Biochemist: Which surface does the binder cover? The target is a sulfurtransferase from Rhodobacterales, possibly just one domain of it, and the design is an 85-residue minibinder.

The target sequence is MVSFTEISCAQLFKQIGLQDTPQILDVRLDEDFETDAFLIPSSYRLPYTEVEKSLDHIQSSKVIVVCHEGLKLSHGVAAQLRSNMIDACALSGGFVEWRNQDLPVISASQLPRKQYRNGLWVTRHRPKIDRIACPWLVRRFVDRRARFLYVPPAHVLDVAARFEAISFDIHGGEFFDQDPFSSFDMLLDKIGLKHPALTKMAGVIRATDSGRLQDAPEAAGLLAFSVGLSKLHRSDTAQMEAGLNLYDALYLWARDGLKETHGWPHE

The starting binder is GDDDDDEDDEDDEDDEDDVKFFMKLLDEILDEIKAKNESKGGDSDTDRLFDMIEFAFKILEDAKDGDYNADNIKDLLEVLQEMIS

Folding the sequences together gives this model.
């Protein structure tokens, strides 16, 4: 049941990974955060003492406030946000309850801090599979406002250094495919994100990216749509933005749709 | 009608024109920064902007070989412009 001032872990988990995921603020005291330096996916670390001076930067949208146990601190911050006309509520039971339910987390330390809010990423131009799937993962589970640049391979690492961006799917960079693993696999592993739907998706992405289409029935479909998207969009960024809906659908299929295969041939 | 054989590289020519346009725009921005640097003396923020603009020229020079498209270049320049302002 949704309350006006609280949301349960189960309710929030269903909203994570979707285009309309709420803004999640982790306001734990440093002492509490340091005992378990992980984040709920899509959340941004904003210590309690910094909330008031950051109000102008918090979007006018649905906000979920997370503290350690979901008691007075998160409710106080949520009330402060509501008094500033922001639709906000607290996570019931806080981060402790999220962990008690064994729900997915991401490492707070495996990426530079700015890559969790308004970060810049760079990769090789002319994407098709991984270079769209990885941006989708970042946008839906790490940083909802992440931005992506597509440049020739020879310039990826130089752009990363000069623009303070993180490179991906480039040899010599942080997150690149290492047979049999895709760059998507490497990014999931790096941030410590263990999510059954993402594991299922990763298999489809890996099969598609490697050209081993027989490894997953869905890979041929993903390939066909990915090629089509590359033909529809001259801008690689526009292709990536359009491709987010494709990966949203694949995610929902992997999360909720596996049981929809009714009416197949009987034994 | 046999219109299939007219062949020409009109799309390729448009890409090259876009790169030339962006090269000219960066050159004008560079001149503007040079003029400000001479009148104010140098500082570290101006030197960084100088370096980034010269790096953008290197990327555009490589784009003359047909590896870049105009929209990807536009995205890069937009981020650069935000960093300058």
């Amino acid at each position: 049941m949704v309350s006006f001032t609280e949301i349960s872990c189960a309710q929030l988990f269903k909203q994570i990974g979707l285009q309309d995921t709420p803004q999640i603020l982790d306001v734990r005291l440093d002492e509490d955060f340091e005992t378990d330096a992980f984040l709920i996916p899509s959340s941004y670390r904003l210590p309690y003492t910094e909330v008031e001076k950051s109000l102008d930067h918090i979007q006018s949208s649905k906000v979920i406030v997370v503290c350690h146990e979901g008691l007075k601190l998160s409710h106080g911050v949520a009330a402060q946000l509501r008094s500033n006309m922001i639709d906000a509520c607290a996570l019931s039971g806080g981060f402790v309850e999220w962990r008690n339910q064994d729900l997915p987390v991401i490492s707070a330390s495996q990426l530079p801090r700015k890559q969790y809010r308004n970060g810049l990423w760079v990769t090789r131009h002319r994407p098709k599979i991984d270079r769209i799937a990885c941006p989708w993962l970042v946008r839906r589970f790490v940083d909802r406002r992440a931005r992506f640049l597509y440049v020739p391979p020879a310039h990826v690492l130089d752009v990363a250094a000069r623009f303070e961006a993180i490179s991906f799917d480039i040899h010599g960079g942080e997150f690149f495919d290492q047979d049999p693993f895709s760059s998507f696999d490497m990014l999931l592993d790096k941030i410590g994100l263990k999510h059954p739907a993402l594991t299922k998706m990763a298999g489809v992405i890996r099969a598609t990216d490697s050209g081993r289409l027989q490894d997953a029935p869905e890979a041929a479909g993903l390939l066909a749509f990915s090629v089509g998207l590359s033909k529809l969009h001259r801008s690689d960024t526009a292709q990536m933005e359009a491709g987010l809906n494709l990966y949203d659908a694949l995610y929902l299929w992997a999360r909720d749709g596996l049981k929809e295969t009714h009416g197949w041939p009987h034994e | 009608g046999d219109d299939d054989d007219d062949e020409d590289d009109e799309d390729d020519e448009d890409d090259e024109d876009d790169v030339k346009f962006f090269m000219k725009l960066l050159d004008e921005i560079l001149d503007e920064i040079k003029a400000k640097n001479e009148s104010k003396g140098g500082d570290s923020d101006t030197d960084r902007l100088f370096d980034m603009i010269e790096f953008a020229f290197k990327i555009l020079e490589d784009a003359k070989d047909g590896d870049y498209n105009a929209d990807n270049i536009k995205d890069l320049l937009e981020v650069l412009q935000e960093m300058i302002s």

Structural biologist: It covers a target helix carrying His155, Arg162 and Phe163, strands carrying Leu120 and Leu149, and the stretches around His125 and Arg234, mainly using its second and third helices and the loop between them. Every residue we discuss above number 100 is the target's. None of these binders has been made or tested, so structures and binding effects alike are predictions. Each round makes one swap in the parent, the best design so far.

Biochemist: What happens to binding if we go with valine 79 to asparagine?

Structural biologist: It is predicted to get weaker, so the parent stays. Val79, on the binder's third helix, rests against the target's Leu120 and Phe163. A polar amide probably suits those greasy neighbours poorly, but the variant cannot be placed reliably, so its contacts are unknown.

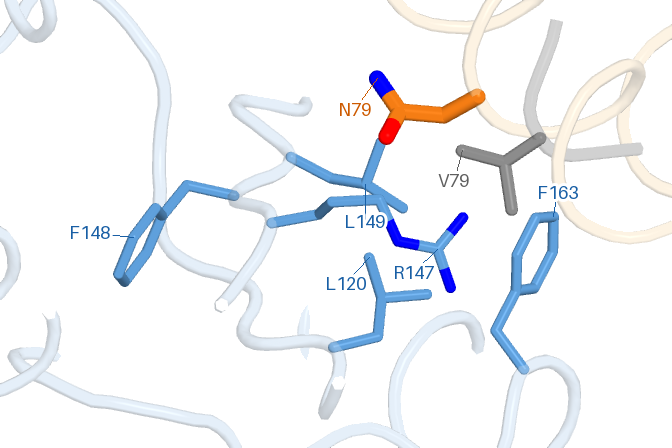
Valine 79 to asparagine near Leu120 and Phe163, with the old side chain gray, the new one orange and target residues blue. In every panel, a dashed line is a polar contact in that particular model; the text goes by what most predictions agree on, which may be fewer bonds.

Biochemist: Is binding preserved, improved or reduced following leucine 76 to isoleucine?

Structural biologist: Improved, in the prediction, and this becomes the parent. Leu76, on the third helix, touches the target's Phe163, while isoleucine reaches Leu149 as well. Branching nearer the backbone may fit this hydrophobic patch better. Elsewhere, the binder's Asp67 gains a backbone hydrogen bond to Arg126, while Asp71 leaves Ser235 and Met83 leaves Phe163.

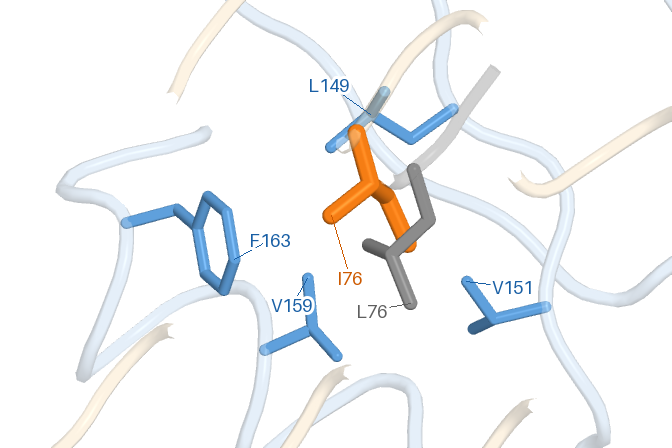
Leucine 76 to isoleucine, with the target's Leu149 and Phe163.

Biochemist: Does binding survive aspartate 75 to threonine intact?

Structural biologist: No, predicted binding weakens sharply, and we keep aspartate. From the third helix, Asp75 hydrogen-bonds to the target's Thr237. Threonine lies against Leu149 instead, and the binder shifts. Despite some new contacts, its Ile59 leaves His155, and its loop loses hydrogen bonds to Arg126 and Tyr150. The carboxylate may help hold the whole binder in register.

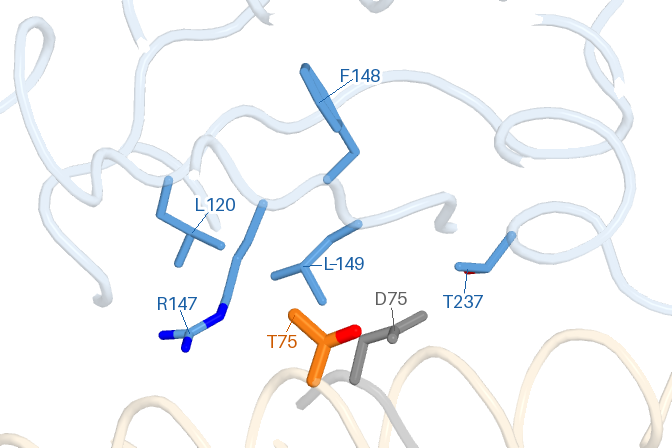
Aspartate 75 to threonine, with the target's Leu149 and Thr237.

Biochemist: How does tyrosine 68 to arginine affect the thermodynamic favourability of binding?

Structural biologist: It is computed to go down a long way, so tyrosine stays. In the binder's loop, Tyr68 nestles against the target's His125, Tyr150, Val151 and Pro152 and hydrogen-bonds to the backbone of Tyr150. Arginine only grazes Arg234, and the binder moves. A flexible, charged chain seems a poor substitute for a flat ring tipped with a hydroxyl.

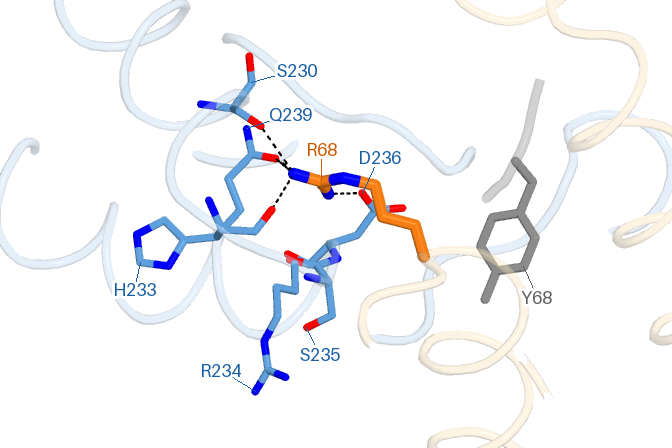
Tyrosine 68 to arginine near the target's His233 and Arg234, with the old binder laid onto the new pose.

Biochemist: Is the methionine 23 to arginine variant an improvement?

Structural biologist: Yes, a predicted improvement, and it joins Ile76 in the parent. Neither side chain at this first-helix position makes lasting contact with the target, so the contacts don't explain the gain.

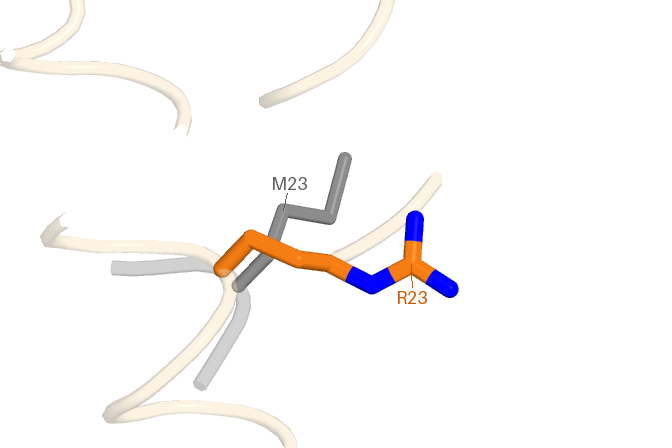
Methionine 23 to arginine, with no target residue close enough to draw.

Biochemist: What happens if we take valine 79 to arginine?

Structural biologist: Predicted binding gets much weaker, and the swap is dropped. There is no trustworthy placement for this variant, so I can only infer that a long, charged side chain is unwelcome where valine meets the target's Leu120 and Phe163.

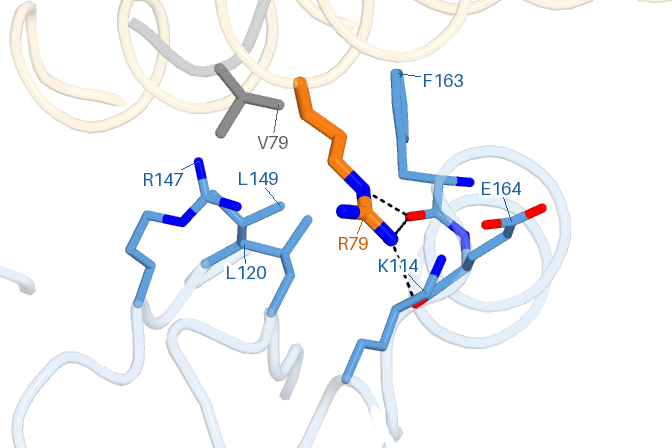
Valine 79 to arginine, with the target's Leu120, Arg147 and Phe163.

Biochemist: And with valine 79 to serine, is binding preserved, improved or reduced?

Structural biologist: Greatly reduced, by prediction, so valine remains. Serine merely brushes the target's Leu120, Arg147 and Leu149, and a new contact between the binder's Leu80 and Phe163 doesn't compensate. Small, medium and large polar replacements all fare worse, which suggests that valine's hydrophobic surface is what matters.

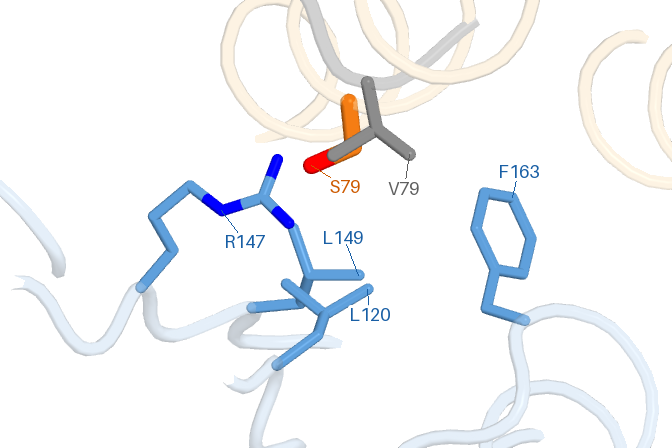
Valine 79 to serine, with the target's Leu120, Leu149 and Phe163.

Biochemist: Does binding come through glutamate 10 to leucine intact?

Structural biologist: Yes, it is modelled as about the same, and the parent stands. Glu10, on the first helix, forms a salt bridge with the target's Arg234, whereas leucine finds no stable partner. The binder's Asp18 picks up a bridge to that arginine, which may offset the loss.

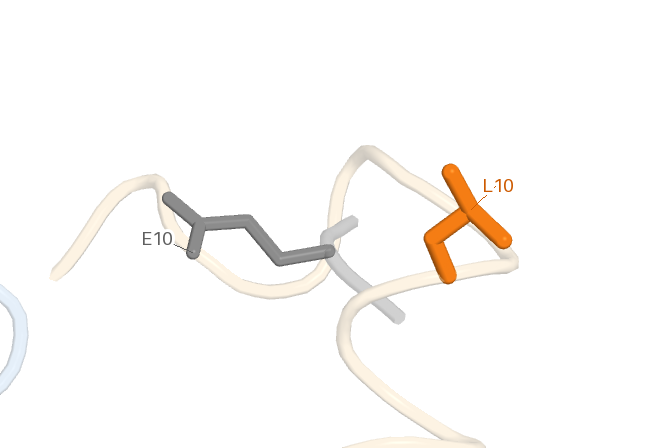
Glutamate 10 to leucine, with the old binder laid onto the new pose and no target residue near enough to draw.

Biochemist: How is the favourability of binding affected by aspartate 6 to proline?

Structural biologist: It is essentially unaffected in the prediction, so we keep the parent. Proline removes a charge and restricts the backbone, but neither residue holds on to the target from this loop near the binder's start.

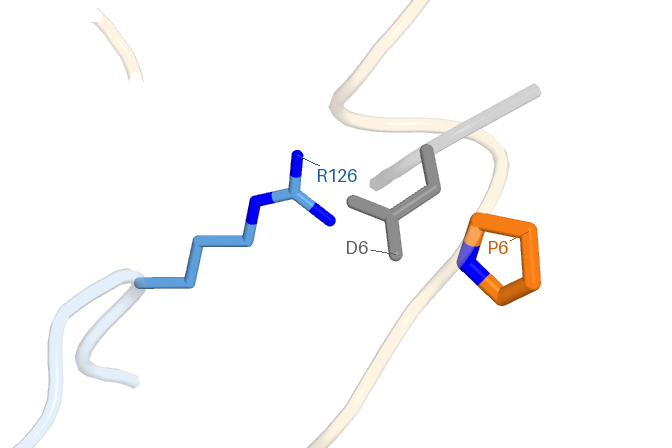
Aspartate 6 to proline, with the target's Arg126.

Biochemist: Does aspartate 17 to alanine represent an improvement?

Structural biologist: No, expected binding is neither better nor worse, and the swap isn't kept. This first-helix position has no persistent target contact either way. The binder's Asp18 gains a salt bridge to Arg234 and its Phe55 loses touch with His155 and Val159, with no clear net effect.

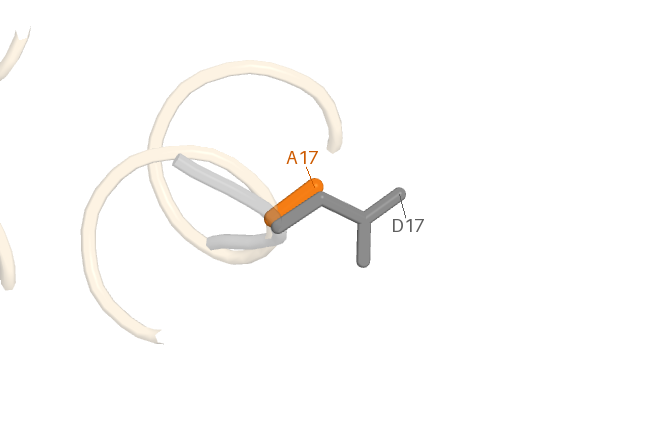
Aspartate 17 to alanine, with no target residue within drawing range.

Biochemist: What happens to binding with aspartate 67 to threonine?

Structural biologist: Nothing really; the prediction is roughly unchanged, and the parent stays. In the binder's loop, Asp67 only skims the target's His125 and Arg126, and threonine skims just His125. The side chain apparently contributes little in this parent.

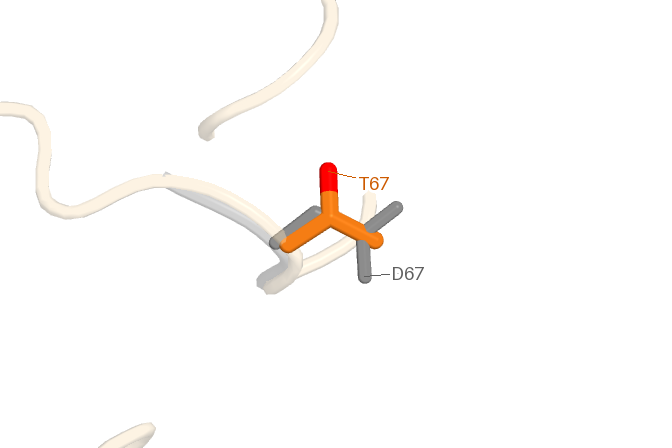
Aspartate 67 to threonine, with no target residue close enough to show.

Biochemist: Is binding preserved, improved or reduced after tyrosine 68 to glutamine?

Structural biologist: Predicted binding is heavily reduced, so we retain tyrosine. Its contacts with the target's His125, Val151 and Pro152 disappear, along with the hydrogen bond to Tyr150's backbone. Glutamine makes only glancing contact with Arg126, Arg234 and Asp236. An amide can form hydrogen bonds, but probably lacks the reach and broad face needed here.

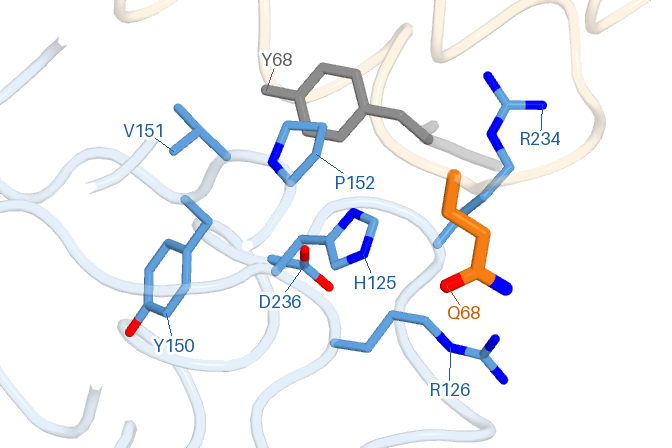
Tyrosine 68 to glutamine, with the target's His125, Tyr150 and Pro152.

Biochemist: Does binding survive glutamate 10 to tryptophan?

Structural biologist: Yes, intact but no better in the model, so the parent is unchanged. Tryptophan trades the salt bridge with the target's Arg234 for packing against His233 and Arg234. The binder's Asp8, Asp9 and Asp18 gain bridges to Arg126, Lys231 and Arg234, respectively. This acidic stretch seems to have several comparable ways of meeting the target.

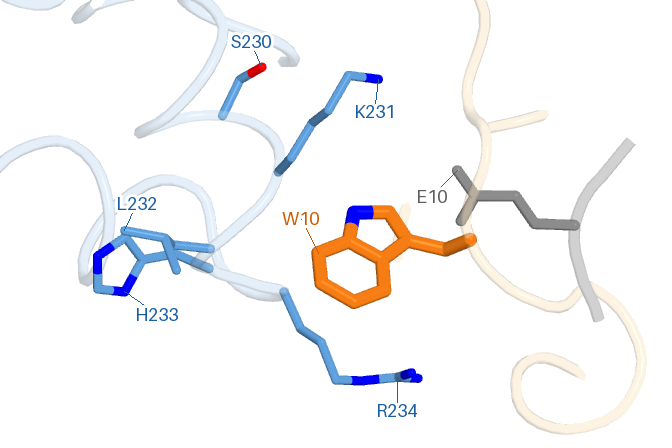
Glutamate 10 to tryptophan near the target's His233 and Arg234, with the old binder laid onto the new pose.

Biochemist: With Arg23 now in the parent, how does tyrosine 68 to arginine affect favourability?

Structural biologist: Computed favourability goes down steeply, and the swap is discarded. Arginine hydrogen-bonds to the backbone of the target's His233 but gives up tyrosine's place against His125, Val151 and Pro152. The binder's Asn72 now bonds to Tyr150's backbone, which suggests that satisfying this backbone alone cannot replace the ring.

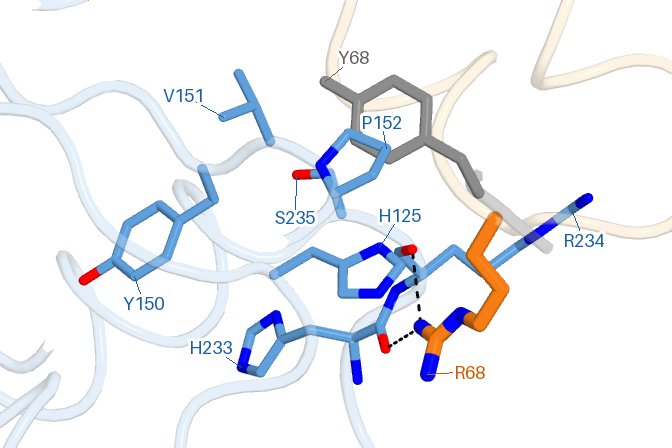
Tyrosine 68 to arginine, with the target's His125, Tyr150, Pro152 and His233.

Biochemist: Is phenylalanine 55 to isoleucine an improvement in binding?

Structural biologist: Yes, a predicted improvement, and it enters the parent. On the second helix, Phe55 lies along the target's His155, Asp158, Val159 and Arg162. Isoleucine keeps those contacts and adds Phe163. The binder's Glu54 also gains a salt bridge to Arg162, and Asp51 a backbone hydrogen bond, though Lys58 brings a like charge near that arginine. The smaller side chain may let the helices settle together more snugly.

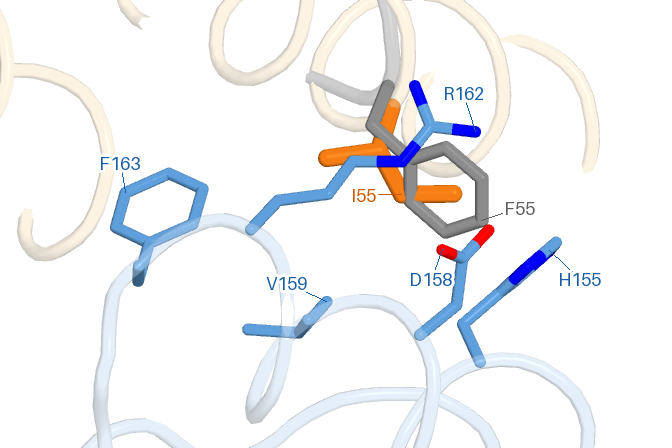
Phenylalanine 55 to isoleucine, with the target's His155, Val159, Arg162 and Phe163.

Biochemist: And what happens if we go with tyrosine 68 to arginine in this parent?

Structural biologist: Binding is predicted to get weaker, so tyrosine is carried forward. Arginine turns to the target's His233 backbone and Arg234, abandoning the site formed by His125 and Tyr150 through Pro152. The binder's Asp67 and Asn69 lose hydrogen bonds to Arg126 and Arg234, and new ones to His125 and Tyr150 apparently don't make up the difference.

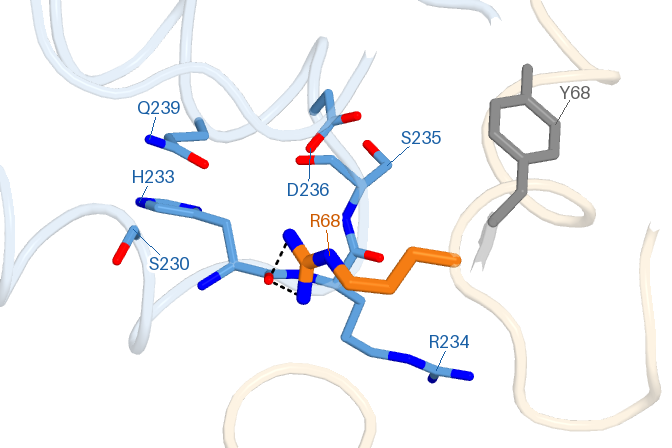
Tyrosine 68 to arginine beside the target's His233 and Arg234, with the old binder superimposed on the new pose.

Biochemist: Which design comes out best overall?

Structural biologist: The one combining leucine 76 to isoleucine, methionine 23 to arginine and phenylalanine 55 to isoleucine. It is predicted to bind far better than the start, with a confidently modelled interface.

Its sequence is GDDDDDEDDEDDEDDEDDVKFFRKLLDEILDEIKAKNESKGGDSDTDRLFDMIEIAFKILEDAKDGDYNADNIKDILEVLQEMIS

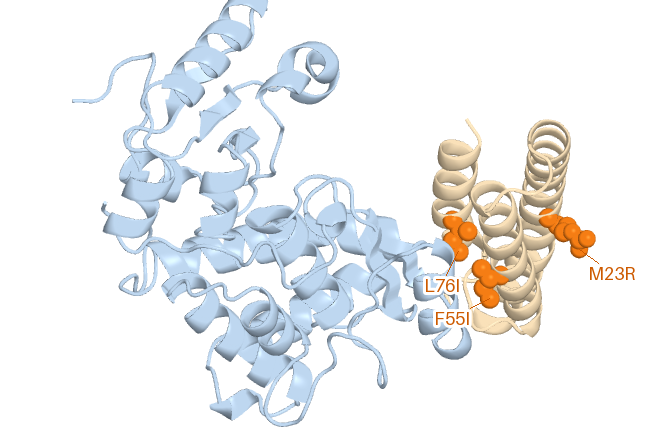
The final complex, with the target pale blue, the binder pale orange and side chains that differ from the start as orange spheres.

Biochemist: So what does this target want from a binder?

Structural biologist: The predictions favour a hydrophobic centre around the target's Phe163, with isoleucine at binder positions 55 and 76 and valine at 79, flanked by Met52 and Leu80. They favour tyrosine at 68, against His125 and Pro152 and bonded to Tyr150's backbone, and aspartate at 75 for Thr237. Around the edge, the binder's Glu54, Asp62, Asn72 and Glu82 pair with Arg162, His155, Asp236 and Arg147, though no swap probes them. Arginine at 23 is favoured for no evident reason, while positions 6, 10, 17 and 67 tolerate the swaps tried. The predictions argue against polar or charged residues at 79, threonine at 75, and trading the ring at 68 for a flexible polar chain.